Mutating a minibinder against methylmalonyl-CoA epimerase

The target was mitochondrial methylmalonyl-CoA epimerase.

Target sequence: MFSAVRRLATVPAGAPWALGKLNHVAVAVPSLEKSVALYRDVLKANVSEPQALPEHGVTTVFVNLGDTKIELLEELGDKSPIAKFMEKNPSGGMHHICMEVSDIKAAMQQVKDNGIRTLTPEPKIGAHGKPVVFLHPKDCNGVLVELEEE

Starting binder sequence: SDEEIDEGLAKMSEKEYEHFKEMFEDFVEENGGPQDRESLKKYAQDFLEDFGFASYNLYIFAQAILQKLN

In silico complex, binder last:
């Protein structure tokens, strides 16, 4: 039943951690200006101002969709973390999804106990100042999944 | 630099090193395994490009593999 699959309204009492909302879907693009025009002008979306993050090698725009957002990423500088992705995907594409967790260390232990690899053995502080970890895409149907602590 | 790589490896915990080593070994196997040294260099370069973003220590680990293969 599709309705039963959709409903994750509450975390059971006593659970050590909870999966939260979809924080964002990151989309790497060759031209931020062109992509913003699609979302803002054609799709009439609420979009943020561009924010250059040279220490993280990207310029970002958020397309706000209520409880979640699309994070548009454009390469910035010579050492962008999306450079390899863009080389393989010159027209752009979905780079990763980010889901929130209430306790990132507990979530990491759970995924490891169930045979899901993480790219790092410990969380690190991500671009948004929160602890994050990436799951191995081979264990996630080719999707790069980021977990971010609330 | 070679000096930065050597220092980074010396500071890396055994837990981190073993994690990255296993990850690299899995990567090589998933991509067909090495037939020779040149194939292993290519896998190491691809591994660095695909996963080096994940942390500084992973980047150092991958660079150390390339250093040893050169």
């Amino acid at each position: 039943m599709f309705s039963a699959v959709r409903r994750l309204a509450t975390v059971p009492a006593g659970a050590p951690w909870a999966l939260g909302k979809l924080n964002h879907v990151a989309v790497a693009v060759p031209s931020l200006e062109k992509s913003v025009a699609l979302y803002r002008d054609v799709l009439k979306a609420n979009v943020s101002e561009p924010q250059a993050l040279p220490e993280h090698g990207v310029t970002t725009v958020f397309v706000n969709l209520g409880d979640t957002k699309i994070e548009l990423l454009e390469e910035l500088g010579d050492k962008s973390p999306i450079a390899k992705f863009m080389e393989k995907n010159p027209s752009g594409g979905m780079h990763h999804i980010c889901m929130e967790v209430s306790d990132i260390k507990a979530a990491m232990q759970q995924v490891k106990d169930n045979g899901i690899r993480t790219l790092t053995p410990e969380p690190k502080i991500g671009a948004h100042g929160k602890p994050v970890v990436f799951l191995h895409p081979k264990d996630c149907n080719g999707v790069l999944v980021e977990l971010e602590e609330e | 630099s070679d000096e930065e790589i050597d220092e980074g490896l010396a500071k890396m915990s055994e837990k981190e090193y073993e994690h990255f080593k296993e990850m690299f070994e899995d990567f090589v196997e998933e991509n067909g395994g090495p037939q020779d040294r040149e194939s292993l260099k290519k896998y190491a370069q691809d591994f660095l490009e695909d996963f080096g973003f994940a942390s500084y220590n992973l980047y150092i680990f991958a660079q150390a593999i390339l250093q040893k293969l050169n």

All complexes were predicted, and every effect on binding was computed from those models rather than measured.

Round 1. The starting binder received lysine in place of Phe53, on helix 3. The predicted outcome for engagement of the target was a loss. The phenylalanine had rested against the target's Pro81, Leu119, Phe134 and Leu144, whereas the lysine variant could not be placed reliably. That nonpolar patch probably offered little to compensate for burying a charge. The starting design remained the incumbent, the best so far and the base for the next mutation.

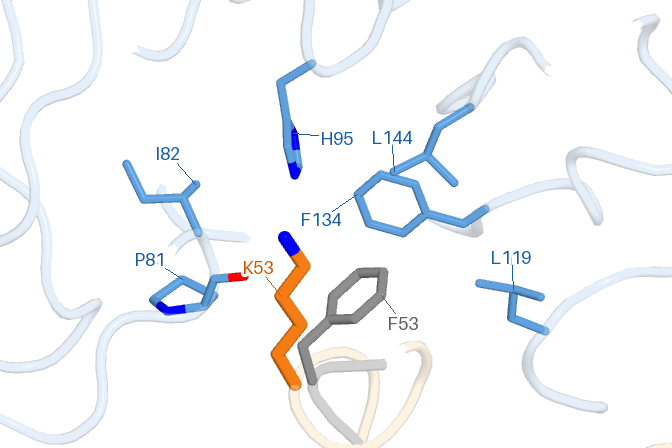
Lysine in place of binder Phe53 near target Pro81, Leu119, Phe134 and Leu144, with the old side chain gray, the new one orange and target residues blue. Dashes in these pictures mark polar contacts in a single prediction; the text follows the consensus of the predictions, so the two can differ.

Round 2. Introduced together, glutamine in place of His19 and glutamine in place of Phe51 were a setback for predicted binding. On helix 2, His19 had hydrogen-bonded to the backbone of target Thr118 and touched Thr120 and Pro121; on helix 3, Phe51 had met target Leu119 and Pro137. No dependable binding arrangement emerged for the variant. Either ring could have been missed, and both were kept.

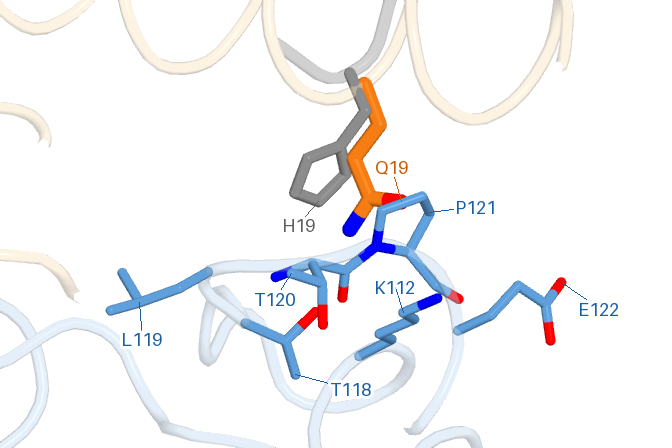
Glutamine in place of binder His19, beside target Thr118, Thr120 and Pro121.

Round 3. Next came leucine in place of Met23 and valine in place of Glu49, which improved modelled binding. Leu23, on helix 2, lay against target Leu119 as methionine had. On helix 3, Val49 gave up the glutamate's salt bridge to target Lys84 but packed against both Lys84 and Lys88, a reminder that lysine offers a hydrocarbon stem as well as a charge. Binder Leu48 also reached Lys84. Binder Phe53 gained target Leu73 and Ile82 while leaving Leu144, and binder Phe20 left target Pro121. This variant became the incumbent.

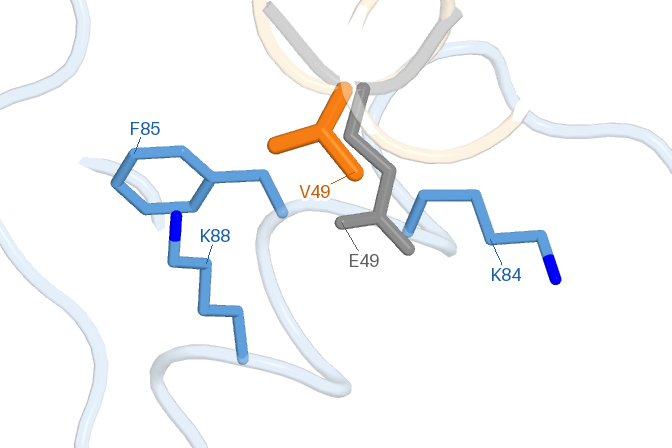
Valine in place of binder Glu49, with target Lys84, Phe85 and Lys88.

Round 4. With aspartate in place of Glu4 and histidine in place of Ser55, the computed outcome was a loss. Asp4, on helix 1, preserved a salt bridge to target Lys79. The loop residue Ser55 had only grazed target Thr120 and Lys124; histidine engaged them more fully, but binder Leu58 lost contact with target Leu119. Added contact at one spot did not make a better interface, and the incumbent stayed.

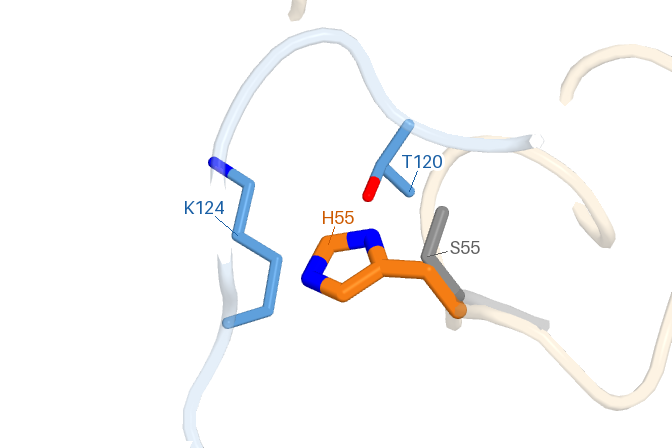
Histidine in place of binder Ser55, next to target Thr120 and Lys124.

Round 5. Introduced into helix 2, arginine in place of Lys15 and valine in place of Phe20 set predicted binding back. Arg15 retained the salt bridge to target Glu122, but lost Pro121 and sat near the like charge of target Lys112. The smaller Val20 no longer reached target Thr120, and binder Glu16 also came away from Pro121. Thinner packing along this target loop was a plausible cause, and the pair was dropped.

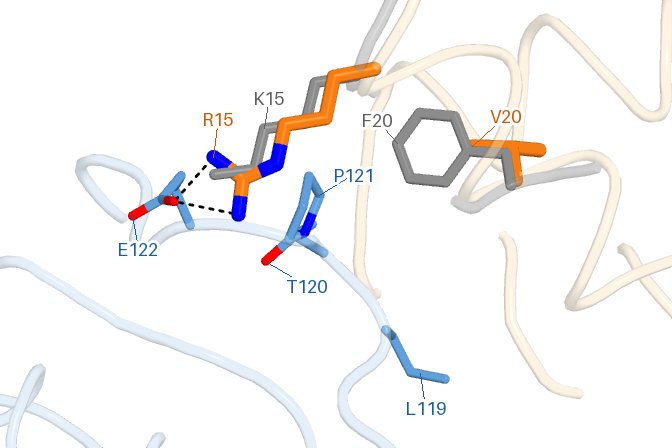
Arginine in place of binder Lys15 and valine in place of Phe20, along target Thr120, Pro121 and Glu122.

Round 6. This round brought methionine in place of Glu16 and leucine in place of Phe51, which worsened modelled binding. On helix 2, Glu16 had leaned on target Pro121, while Met16 merely brushed Pro121 and Lys124. Leu51 held target His136 and Pro137 but lost the ring's contact with Leu119. Binder Leu48 also left target Lys84. New contacts from binder Leu23 and Asp26 to target Arg117 apparently did not compensate, so the incumbent stood.

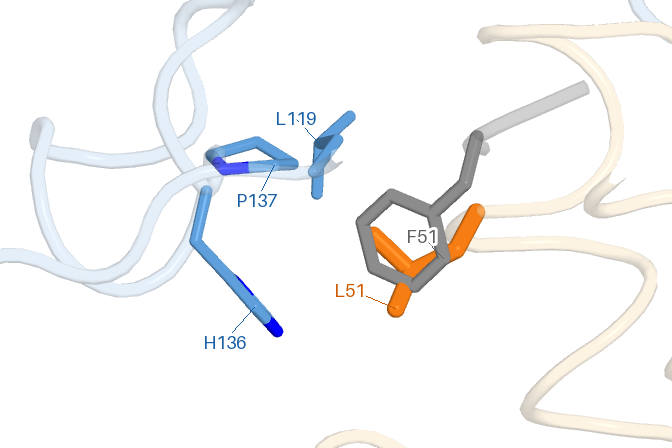
Leucine in place of binder Phe51, among target Leu119, His136 and Pro137.

Round 7. The predicted outcome of glutamate in place of Asp26 and tyrosine in place of Glu30, both on helix 2, was a loss. The longer Glu26 formed a salt bridge with target Arg117, which Asp26 had scarcely reached. Tyr30 surrendered the existing bridge to that arginine and lay against target Lys138, while binder Leu58 left target Leu119. The bridge may have been better placed at position 30, though the paired mutations left that unsettled. Neither was kept.

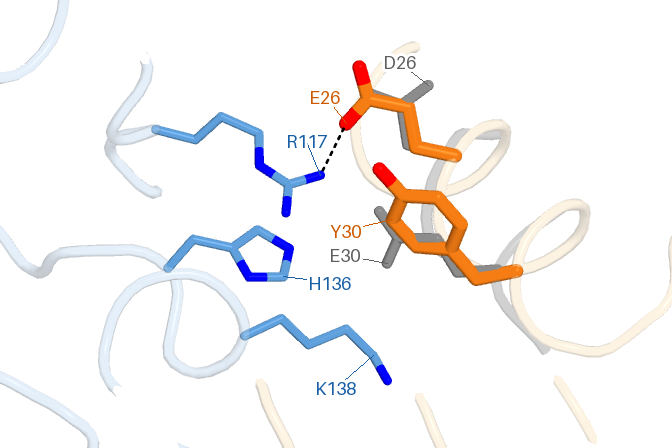
Glutamate in place of binder Asp26 and tyrosine in place of Glu30, with target Arg117 and Lys138.

Round 8. Introduced into the incumbent, valine in place of His19 and aspartate in place of Leu48 were a severe setback for predicted binding. The variant had no trustworthy placement, so only the old contacts offered clues. Valine's side chain could not replace the histidine's hydrogen bond to the backbone of target Thr118, and aspartate on helix 3 lacked the nonpolar bulk that leucine had laid against target Lys84. Both mutations were discarded.

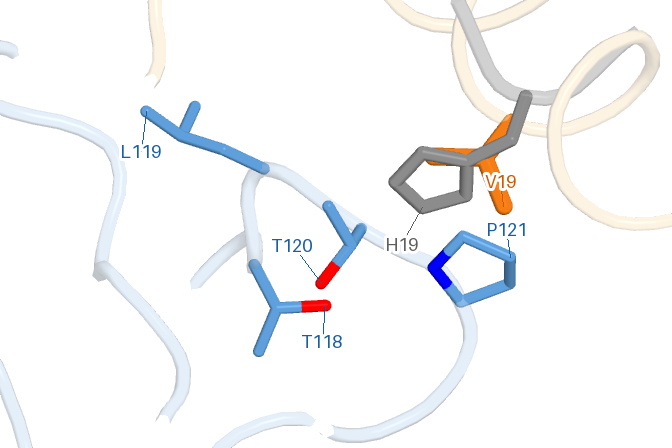
Valine in place of binder His19, facing target Thr118 through Pro121.

Round 9. Then came glutamine in place of Leu48 and serine in place of Ala54, which weakened computed binding. Gln48 made no lasting contact where leucine had met target Lys84. Ser54, also on helix 3, kept the alanine's contacts with target Leu119 and Phe134 but brought a hydroxyl to those nonpolar neighbours. Either increase in polarity might have cost more than was gained from a new salt bridge between binder Asp26 and target Arg117. The incumbent was retained.

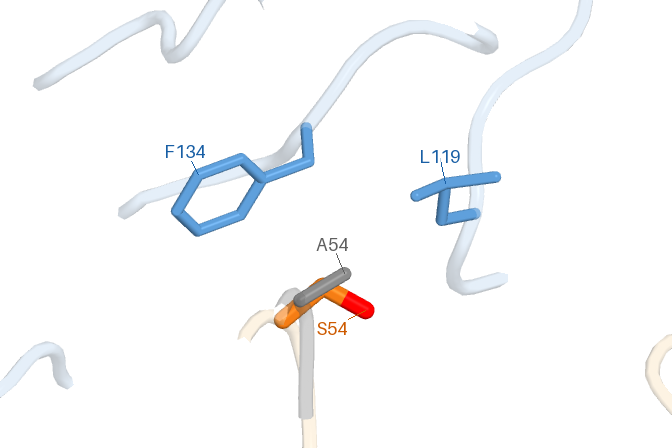
Serine in place of binder Ala54, beside target Leu119 and Phe134.

Round 10. For tyrosine in place of Phe51 and proline in place of Phe53, the predicted outcome was a large loss. Phe53 had nestled among target Leu73, Pro81, Ile82, His95, His96 and Phe134, and Phe51 against target Leu119, His136 and Pro137. The variant's position on the target was uncertain. Proline removed a well-surrounded ring and may have distorted helix 3, while the effect of the tyrosine hydroxyl could not be separated. Both phenylalanines stayed.

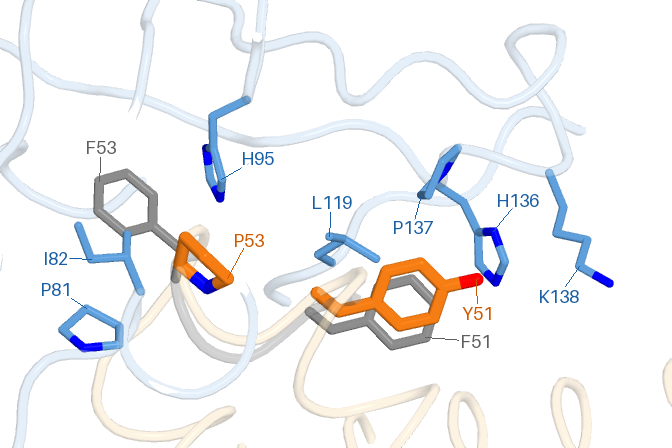
Tyrosine in place of binder Phe51 and proline in place of Phe53, near target Pro81, Ile82, Leu119 and Pro137.

Round 11. Introduced together, glutamate in place of Gln45 and arginine in place of Tyr56 were an improvement for predicted binding. Neither original residue had touched the target consistently. Glu45, on helix 3, now skimmed target Lys84, and Arg56, on helix 4, skimmed target Lys79, while binder Leu58 lost target Leu119. An acid near Lys84 may have helped, but such light contacts did not fully explain the gain. Both mutations were carried forward.

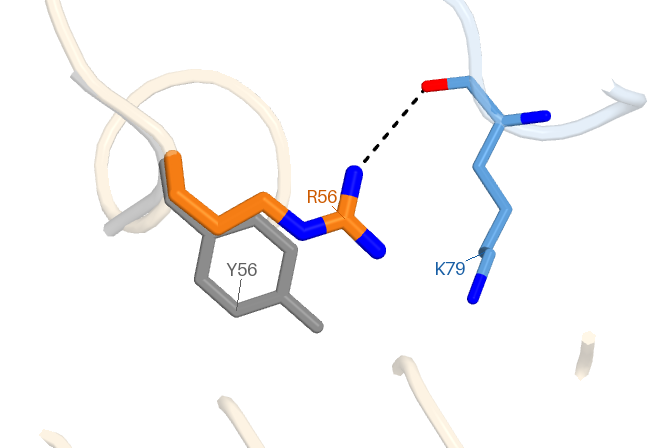
Arginine in place of binder Tyr56, near target Lys79.

Round 12. Next was methionine in place of Leu23, a return to the starting residue, which worsened modelled binding. Both side chains met target Leu119, so the contacts gave no explanation; the less flexible leucine perhaps paid a smaller price for being held still. As a lone mutation, this showed that the predictions preferred leucine here in its own right. Leu23 remained.

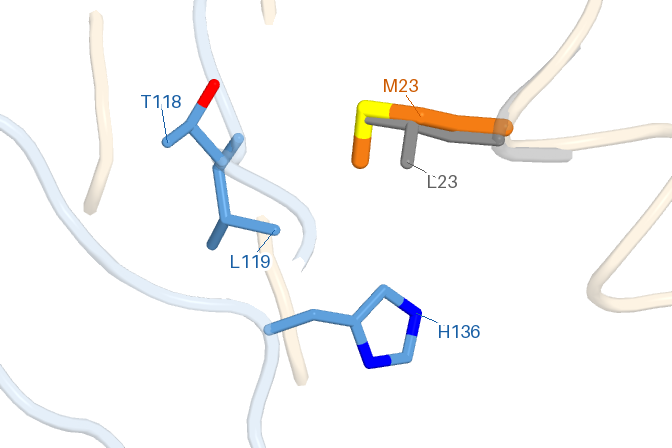
Methionine in place of binder Leu23, with target Thr118, Leu119 and His136.

Round 13. The computed outcome of aspartate in place of Glu16 and arginine in place of Glu30 was a loss. Asp16 preserved both the contact with target Pro121 and the salt bridge to Lys124 that Glu16 made in this incumbent. Arg30, however, replaced a salt bridge to target Arg117 with neighbouring positive charges. Repulsion was the likelier cause, despite new contacts from binder Lys15, Glu45 and Leu58 to target Glu122, Lys84 and Leu119, respectively. The pair was set aside.

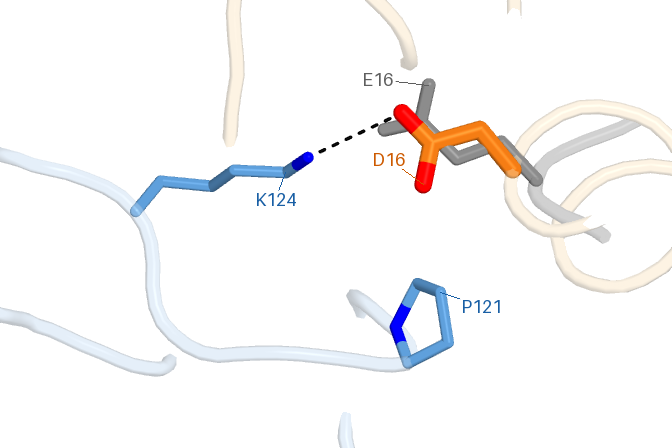
Aspartate in place of binder Glu16, beside target Pro121 and Lys124.

Round 14. Introduced alone, phenylalanine in place of Leu48 was a setback for predicted binding. The ring touched target Lys84 just as leucine had, leaving the result unexplained by contacts. Since the aspartate and glutamine variants had also fared worse, albeit alongside other mutations, this position may have needed leucine's shape as well as its nonpolar character. Leu48 was kept.

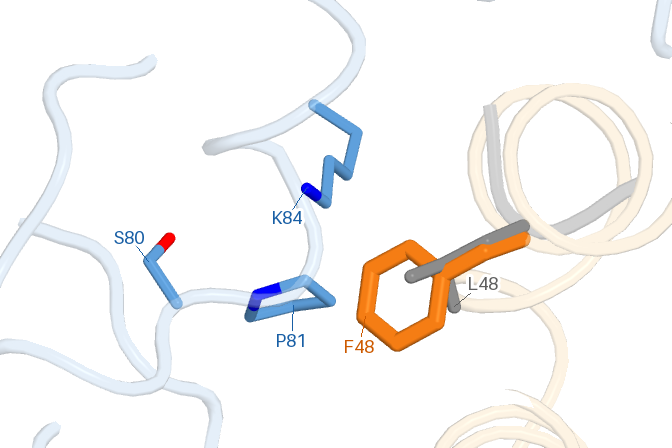
Phenylalanine in place of binder Leu48, with target Ser80, Pro81 and Lys84.

Round 15. This round brought tyrosine in place of Glu16, which weakened modelled binding. Tyrosine still rested on target Pro121 but could not form the salt bridge to Lys124. Although binder Lys15 gained packing with target Glu122 and binder Leu58 with target Leu119, the missing charge seemed to matter more. The incumbent was unchanged.

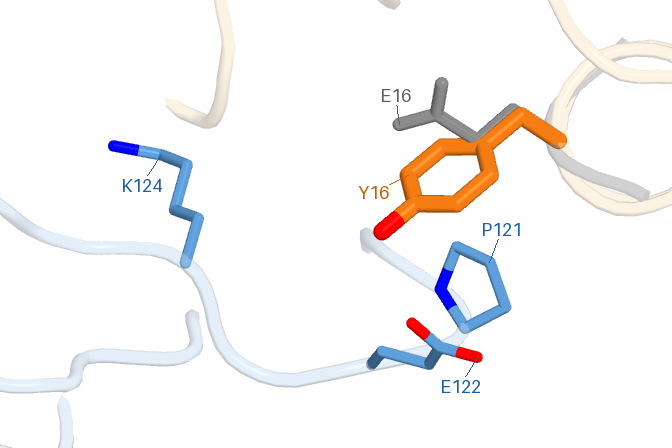
Tyrosine in place of binder Glu16, near target Pro121, Glu122 and Lys124.

Round 16. The predicted outcome of alanine in place of Gly52 was an improvement. Glycine had made only glancing contact with target Pro81, whereas alanine settled against it. The added methyl group probably filled a small gap and may also have steadied helix 3, since alanine generally suits helices better than glycine. This variant became the incumbent.

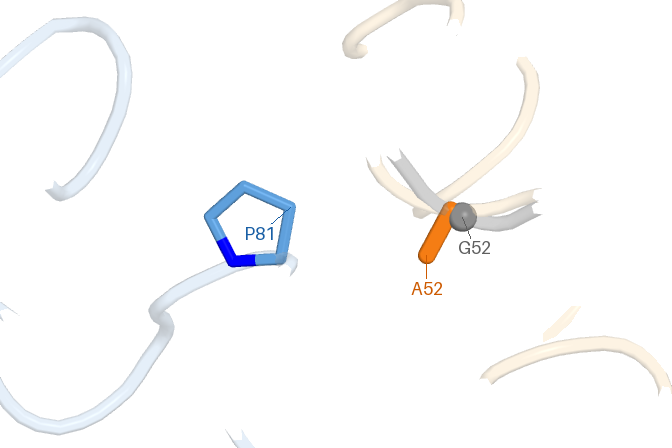
Alanine in place of binder Gly52, next to target Pro81.

Round 17. Introduced into that binder, leucine in place of Ala52 and glutamine in place of Leu58 were a major setback for predicted binding. The binder shifted on the target: Leu52 left Pro81 for target Phe85, Pro137 and Leu144, with a backbone hydrogen bond to His95. On helix 4, Gln58 lost the leucine's faint contact with target Leu119. Binder Phe20, Val49 and Phe51 parted from target Thr120, Phe85 and Pro137, respectively, although helix 2 gained contacts with target Arg117 and Lys124. Leucine may have been too bulky for the space beside Pro81, but its effect was not isolated. Neither mutation was adopted.

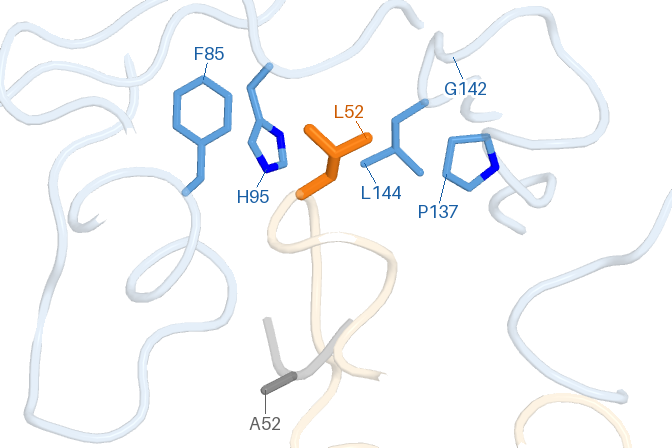
Leucine in place of binder Ala52, with target Phe85, His95, Pro137 and Leu144.

The best design overall was the incumbent from round 16, which differed from the start by Leu23, Glu45, Val49, Ala52 and Arg56. Its predicted binding ranked far above that of the starting design, and its interface was modelled with confidence.

Final binder sequence: SDEEIDEGLAKMSEKEYEHFKELFEDFVEENGGPQDRESLKKYAEDFLVDFAFASRNLYIFAQAILQKLN

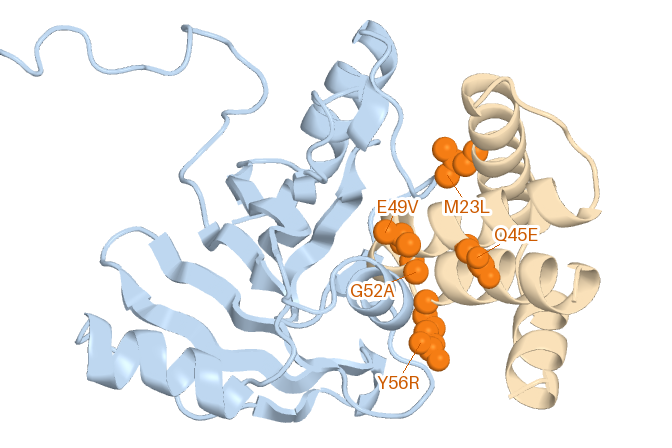
The whole final complex, with the target pale blue, the binder pale orange and side chains that differ from the start as orange spheres.

Against this target, the predictions favored a nonpolar face on binder helix 3. Aromatic rings lay at its centre, with Phe53 in the pocket around target Ile82 and Phe134, and Phe51 against target Leu119, His136 and Pro137. Small alanines suited positions 52 and 54, while aliphatic Leu48 and Val49 covered target Lys84, with Val49 extending to Phe85 and Lys88.

On helix 2, the favored design laid His19, Phe20 and Leu23 along the target loop from Thr118 to Pro121, with the histidine hydrogen-bonded to its backbone. Charged residues flanked them: binder Lys15 paired with target Glu122, binder Glu30 paired with target Arg117, and binder Glu16 rested on target Pro121, bridging to Lys124 in only some models. Binder Glu4, Arg56 and Tyr59 gathered around target Lys79, offering a salt bridge, a hydrogen bond to its backbone and packing, respectively.

Single mutations argued against lysine at binder position 53, methionine at 23 and aromatic rings at 16 or 48. With less certainty about the cause, paired mutations suggested avoiding polar residues or proline on the packing face of helix 3, bulk at 52, replacement of His19, and a positive charge facing target Arg117.